# A nanobody against a tapeworm dynein light chain

The target is a dynein light chain from Eucestoda, the true tapeworms.

Target sequence: MNRKDSGSDSDSGMKVNVRSSDMPEAQQKEAAKVIAEALSIHTKETQVAKTIKSHFDEKYGRAWHCIVGKHFAGYVTHEQNTFMHAHIGNVSVMLFKTSS

Starting nanobody: QVQLQESGGGLVQAGGSLRLSCAASGSPPNTGPTGWYRQAPGKEREQVAGIAGNNVTGYADSVKGRFTISRDNDTVYLQMNSLKPEDTAVYYCAALVLYLGGDIRVRYYWGQGTQVTVSS

Predicted complex (target, then binder):
Amino acid sequence: MNRKDSGSDSDSGMKVNVRSSDMPEAQQKEAAKVIAEALSIHTKETQVAKTIKSHFDEKYGRAWHCIVGKHFAGYVTHEQNTFMHAHIGNVSVMLFKTSS
Amino acid sequence: QVQLQESGGGLVQAGGSLRLSCAASGSPPNTGPTGWYRQAPGKEREQVAGIAGNNVTGYADSVKGRFTISRDNDTVYLQMNSLKPEDTAVYYCAALVLYLGGDIRVRYYWGQGTQVTVSS
């Protein structure tokens, strides 16, 4: 019986690594879903960011902000319980809300 | 578990049209994100088009204006018009599934592919 290599990670999926967040757990899961979805349909980071921001603006009201990239730092003031910084693969996404 | 089956590939002359279908079966989700990808011999697999659960769409620059992705229930379509020899490839559909347990994980499920050949 042939044994597979130790690289069968496609069966378990790719982890969404929440680096920092003050969102409630349910909202973190929603954000992760929206991030993954946007990454799956757009090749341009600006379109990914726009899709994510627009979802949250529509659902929770303005004003949400989203930064997408491979390497960046950010320090922002945001409304309580609205911040999430996450990695998926080699992509980093920062999402937060400010007063409109 | 989601299972995907592509159909609609074949041989067509340049300038022609084909419509690919991706049917989902199994214990499914439903309206999650689905995309079309293609791989030509000796090249990396590339995304061609995607459709989100809320029907927002995205396209690679090389096919924009010629290809249209759409969805009807559990079936996702790729309408390919004005085909060029450069479009020759195996076309795959892929569905994205989220697993929401202790960890948040994203998994792609792939179809077997359907050959599209565009002759000049």

The site centres on the target's helical face from Lys29 to Ile41, flanked by loop residues Ser10 to Val16 and His42 to Lys44. The nanobody's CDR1 and CDR2 loops meet the Glu37 and Ile41 end, while CDR3 runs along the helix and beside Met14 to Val16.

All structures and outcomes here come from prediction, with no affinity measured. Mutated residues always belong to the nanobody, which is numbered sequentially. Each mutant is built on and compared with the best design so far, initially the starting sequence.

## 1. G50D

G50D gives a large predicted loss. Gly50, in CDR2, only grazes the target's Ile41, and the aspartate mutant cannot be placed reliably. A carboxylate may be hard to accommodate so near a hydrophobic side chain.

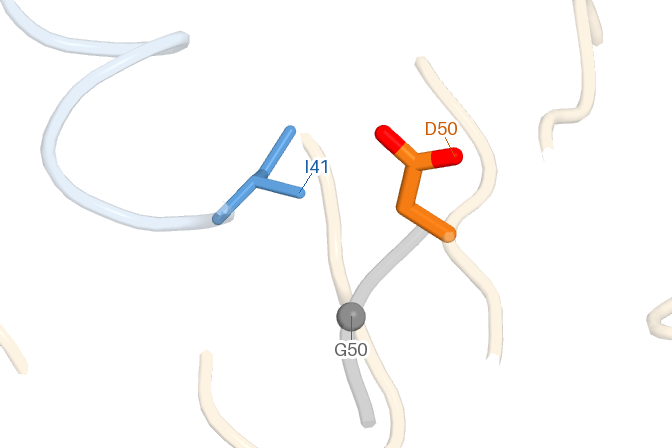
G50D near Ile41, with the old side chain gray, the new one orange and target residues blue. Here and below, any dashes link polar atoms that lie close in one sampled model; the discussion ignores those that don't recur across predictions.

## 2. R105S

R105S is predicted to bind worse. Arg105, in CDR3, lies against the target's Lys15, presumably through their hydrocarbon stems. Serine offers little such surface, although its pose is too uncertain to confirm this explanation.

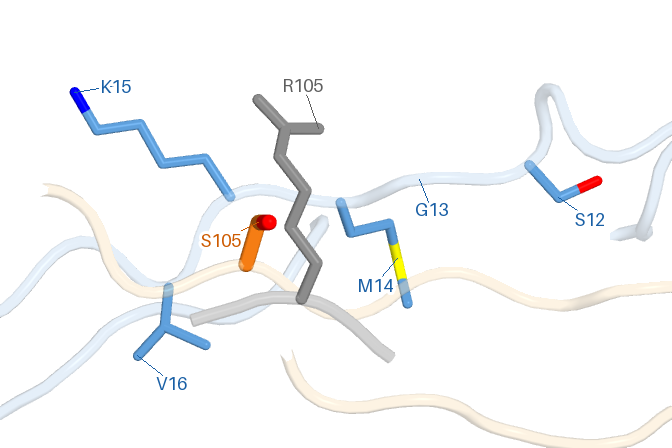
R105S beside target residues Ser12 to Val16.

## 3. G50L

G50L ranks worse and yields no dependable model of the complex. Leucine should suit the target's Ile41 chemically, so charge alone cannot account for the sensitivity of position 50. Space may be limited.

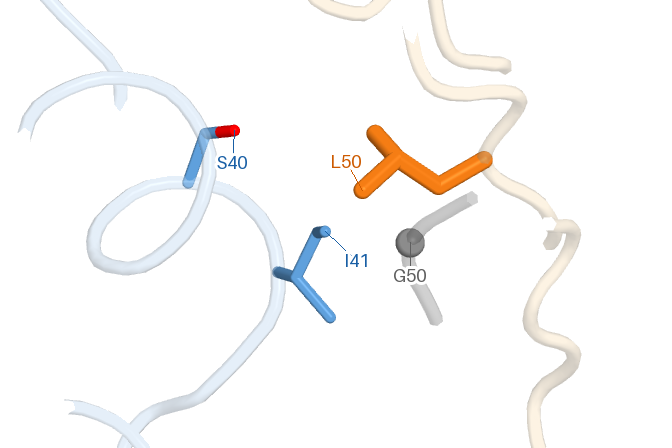
G50L with the target's Ser40 and Ile41.

## 4. R107F

R107F leaves the ranking essentially unchanged. Arg107, in CDR3, touches the target's Asp11 and hydrogen-bonds to its backbone. Phenylalanine rests on the target's Ser12 and Gly13 instead, while the nanobody's Tyr108 leaves the target's Ser40. The exchange seems even, and arginine stays.

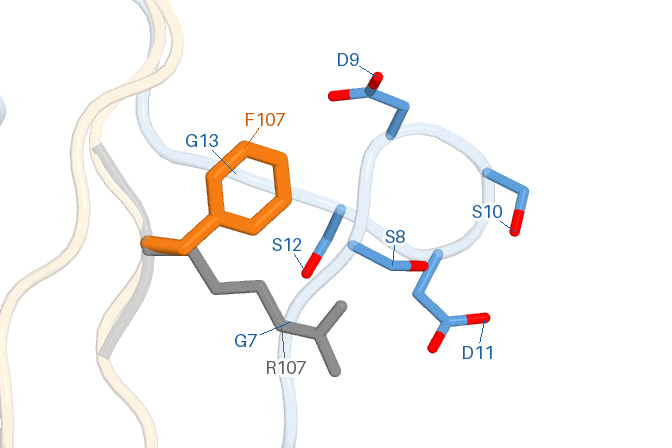
R107F beside target residues Gly7 to Gly13.

## 5. R105Q

R105Q underperforms in silico, with no trustworthy pose. Glutamine is longer than serine, but its polar amide may be a poor replacement for the part of arginine that meets the target's Lys15.

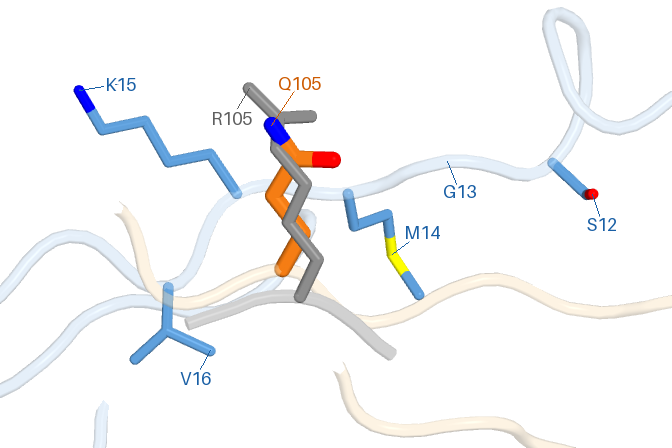
R105Q beside target residues Ser12 to Val16.

## 6. A52M

A52M is predicted to bind better and becomes the best design so far. Ala52, in CDR2, contacts the target's Glu37 and Ile41. Methionine keeps both and reaches the target's Thr51, while the nanobody's Leu96 gains contact with Glu37. The flexible, nonpolar chain probably fills space that alanine leaves empty.

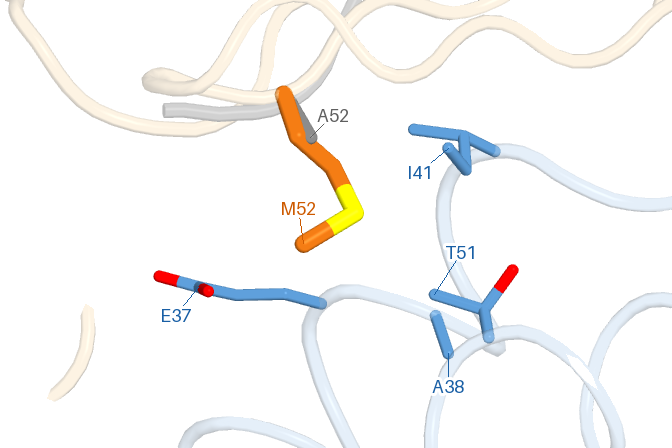
A52M among the target's Glu37, Ala38, Ile41 and Thr51.

## 7. T34N

T34N makes no appreciable difference in silico and is not kept. Neither residue at this CDR1 position consistently touches the target. A hydrogen bond appears between the nanobody's Arg105 and the target's Ser12, without evident benefit.

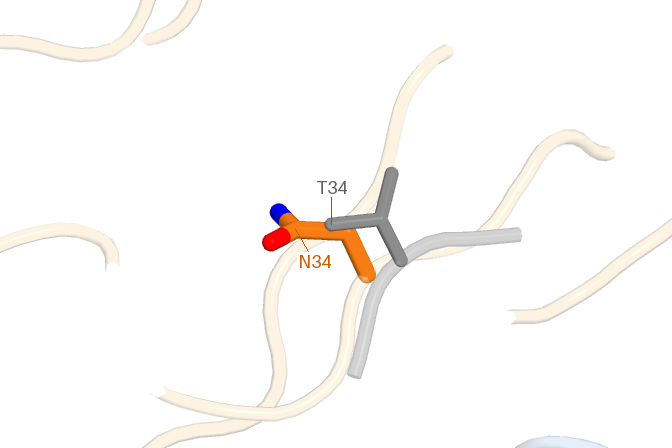
T34N, with no target residue close enough to draw.

## 8. L98Q

L98Q brings a predicted loss. Leu98, in CDR3, leans on the target's Lys33. Glutamine keeps that contact and adds a hydrogen bond to the lysine's backbone. The bond may not repay the cost of stripping water from an amide where a hydrocarbon sat.

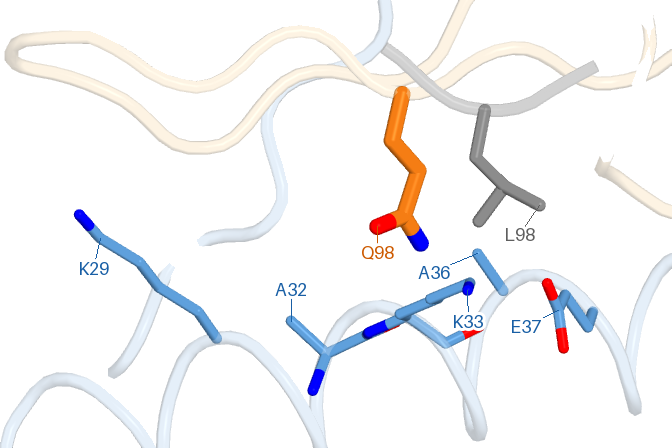
L98Q facing the target's Lys29, Ala32, Lys33, Ala36 and Glu37.

## 9. G58I and L96H

Together, G58I and L96H rank worse. In CDR2, Ile58 meets the target's His42, which glycine only brushes, and in CDR3, His96 keeps leucine's contacts with the target's Ala36 and Glu37. However, the nanobody shifts: its framework Gln47 loses the target's Ser40 and Thr43, and its Val56 loses the target's Ile41. Either mutation could be responsible.

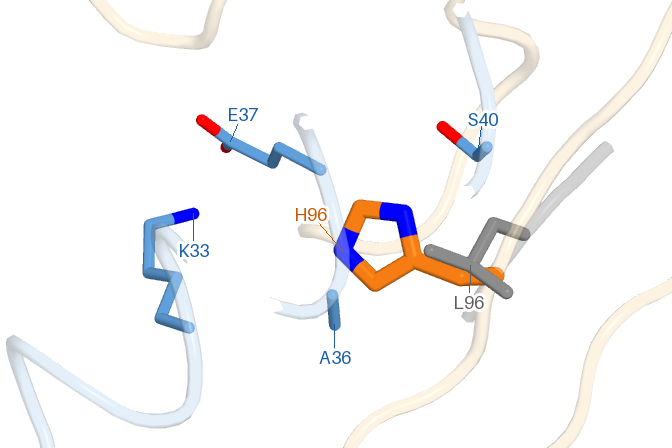
L96H with the target's Lys33, Ala36, Glu37 and Ser40.

## 10. M52R

M52R is predicted to bind far worse. Methionine sits among the target's Glu37, Ile41 and Thr51, whereas the arginine mutant has no reliable placement. Despite the nearby glutamate, this niche appears to favor nonpolar bulk over positive charge.

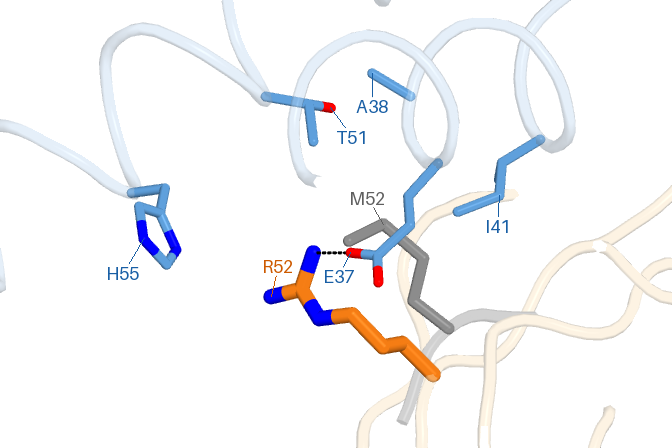
M52R among the target's Glu37, Ala38, Ile41, Thr51 and His55.

## 11. T57D

T57D underperforms by a wide margin in silico. Thr57, in CDR2, is only marginally in contact with the target's Ile41 and His42, and the mutant's pose is uncertain. The contacts explain little, but added charge or a disturbed CDR2 conformation could matter.

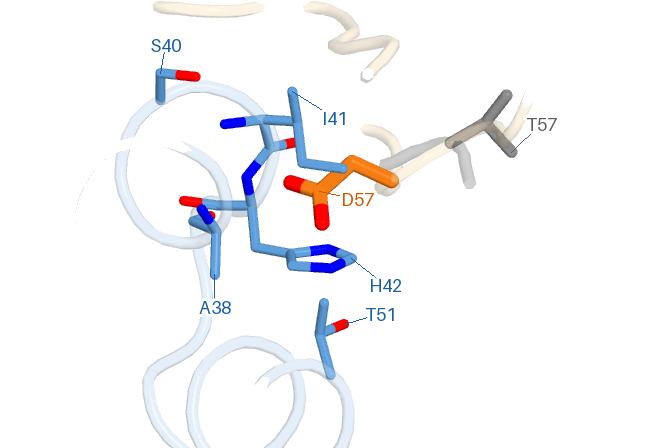
T57D laid onto the earlier design's pose, near the target's Ser40, Ile41 and His42.

## 12. L96D

L96D ranks worse. Leucine's contacts with the target's Ala36 and Glu37 give way to a salt bridge with the target's Arg3. That pairing, near a probably mobile terminus, seems poor compensation for lost helix contact and a negative charge near Glu37.

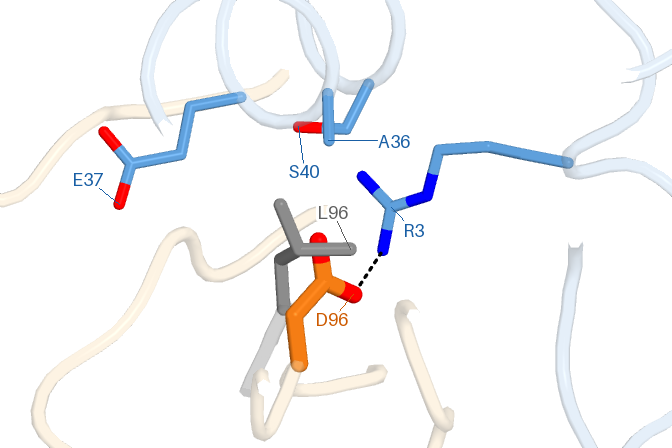
L96D with the target's Arg3, Ala36, Glu37 and Ser40.

## 13. G101R

G101R produces neither a predicted gain nor a loss, and glycine is retained. The backbone of Gly101, in CDR3, hydrogen-bonds to the target's Lys29, whereas arginine makes no lasting contact. The nanobody's Arg107 also stops resting on the target's Asp11. Both interactions appear dispensable.

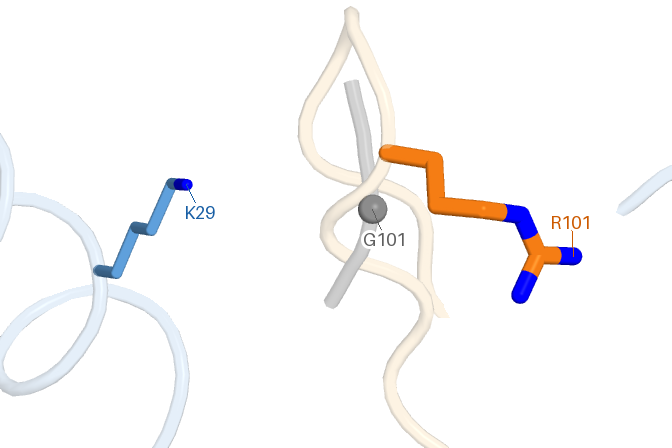
G101R near the target's Lys29.

## 14. L98G and I104T

Combining L98G with I104T causes a large predicted loss and leaves the pose unresolved. Leu98 covers the target's Lys33. Ile104, also in CDR3, nestles among the target's Val16, Lys29 and Ala32, pairing backbones with Val16. Both mutations remove hydrophobic surface, a plausible cause, but their effects cannot be separated.

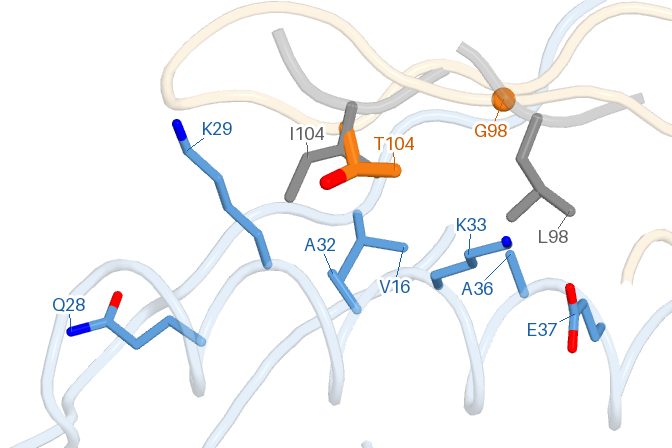
L98G and I104T with the target's Val16, Lys29, Ala32, Lys33 and neighbours.

## 15. G50S

G50S ranks far worse, and the complex cannot be modelled with confidence. Even a small side chain fares badly at this spot near the target's Ile41. Because aspartate, leucine and serine all lose, glycine's compactness or backbone freedom is probably needed.

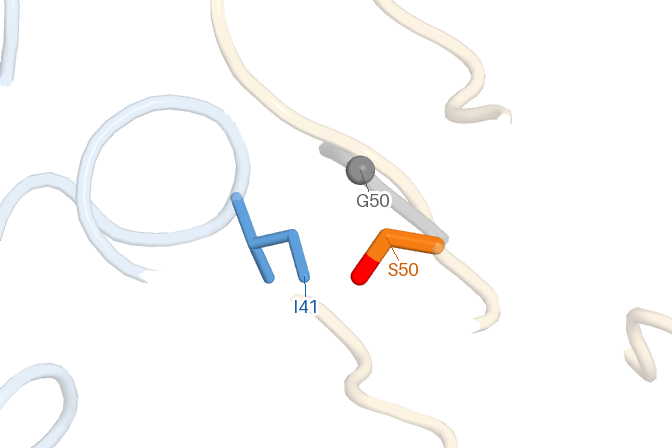
G50S near the target's Ile41.

## 16. L100F and R105I

L100F with R105I outperforms the best design so far in silico, and both are carried forward. In CDR3, Phe100 stays against the target's Lys29, though without Leu100's backbone hydrogen bond. Ile105 keeps contact with the target's Lys15 and trades arginine's hydrogen bond to the Gly13 backbone for packing there. The nanobody's Ile104 loses Lys29, and its Arg107 loses the target's Asp11.

Nonpolar surface against lysine stems may outweigh these losses, which would fit the serine and glutamine results at 105. Neither mutation can be credited alone.

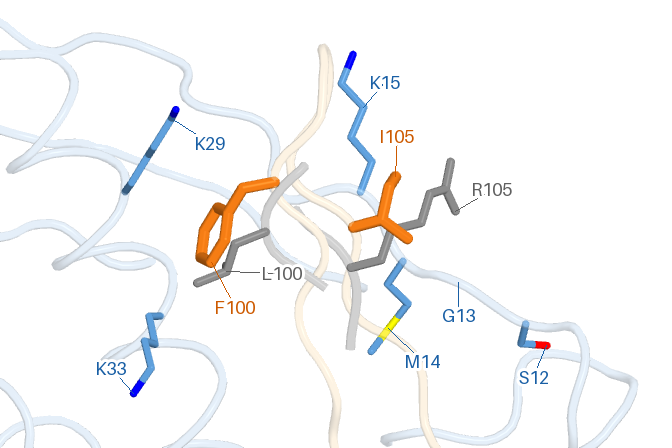
L100F and R105I with the target's Ser12 to Lys15, Lys29 and Lys33.

## 17. T57V

T57V ranks about level and is not adopted. Valine, like threonine, merely skirts the target's Ile41 and His42. The hydroxyl thus seems unnecessary, and the contrast with aspartate suggests a preference for a neutral, β-branched residue.

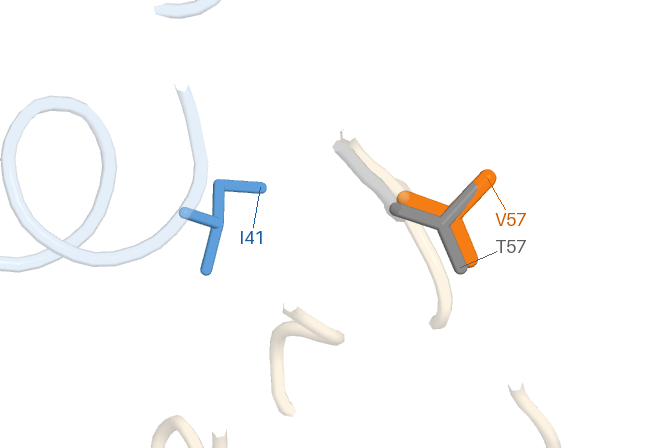
T57V near the target's Ile41.

## 18. L98V

L98V delivers a predicted gain and becomes the best design so far. Leucine at this stage touches the target's Ala32 and Lys33, and valine keeps only Lys33. Meanwhile the nanobody's Phe100 reaches Lys33 and its Ile104 regains the target's Lys29. A shorter side chain that, unlike glutamine, remains hydrophobic may let its neighbours settle against the helix.

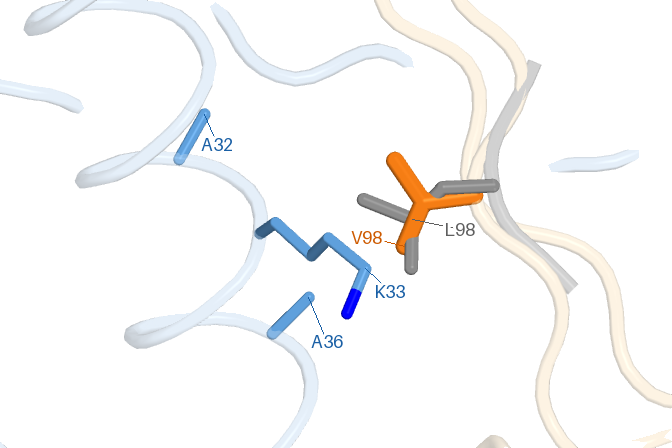
L98V facing the target's Ala32, Lys33 and Ala36.

## 19. G53S and D103E

G53S with D103E is predicted to bind about equally well, and neither is kept. Ser53, in CDR2, hydrogen-bonds to the target's Lys33 and Glu37, where glycine in this background has no persistent contact. Glu103, in CDR3, preserves aspartate's salt bridge with the target's Lys15. The nanobody's Val56 loses the target's Ile41, perhaps offsetting the new bonds.

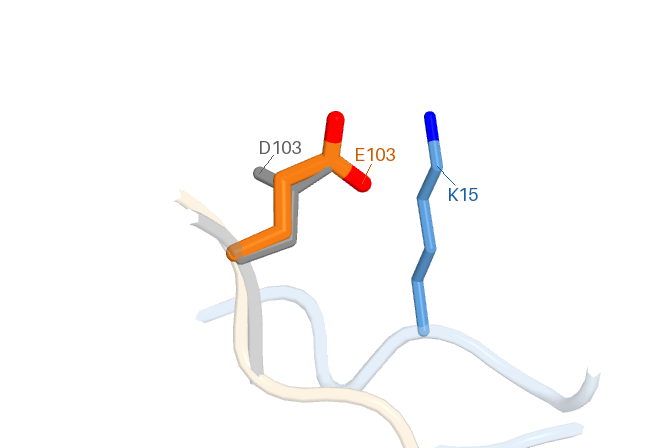
D103E beside the target's Lys15.

## What this target wants from a binder

The best design overall carries A52M, L98V, L100F and R105I. It ranks far better than the start, with a confidently predicted interface.

Final nanobody: QVQLQESGGGLVQAGGSLRLSCAASGSPPNTGPTGWYRQAPGKEREQVAGIMGNNVTGYADSVKGRFTISRDNDTVYLQMNSLKPEDTAVYYCAALVVYFGGDIIVRYYWGQGTQVTVSS

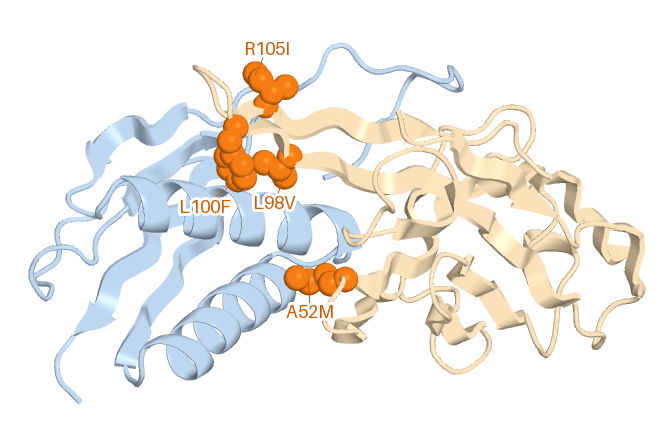
The final complex, with the target pale blue, the nanobody pale orange and side chains that differ from the start as orange spheres.

The predictions favor nonpolar side chains along the target's helix, even beside charged residues. Nanobody position 52 suits a flexible hydrophobe reaching the target's Glu37, Ile41 and Thr51. Compact Val98 meets the target's Lys33, and leucine remains the preferred residue tested at 96. Phe100 and Ile105, supported only as a pair, cover the target's Lys29 and Lys33, and its Gly13 and Lys15, respectively.

The modelled interface also rests on the nanobody's Ile104 and Val106, which pair backbones with the target's Val16 and Met14 and present hydrophobic side chains to the helix. An acidic residue at 103 bridges to the target's Lys15. From the framework, Gln47 hydrogen-bonds to the target's backbone at Ser40 and Ile41, and Asp61 pairs with its Lys44. These roles are read from the structure, as none is tested by a single mutation.

The predictions argue for keeping glycine at 50 and threonine or valine at 57. They disfavor arginine at 52, aspartate at 57 or 96, glutamine at 98, and serine or glutamine at 105. An added hydrogen bond or salt bridge does not by itself improve predicted binding here, particularly when it replaces a nonpolar contact.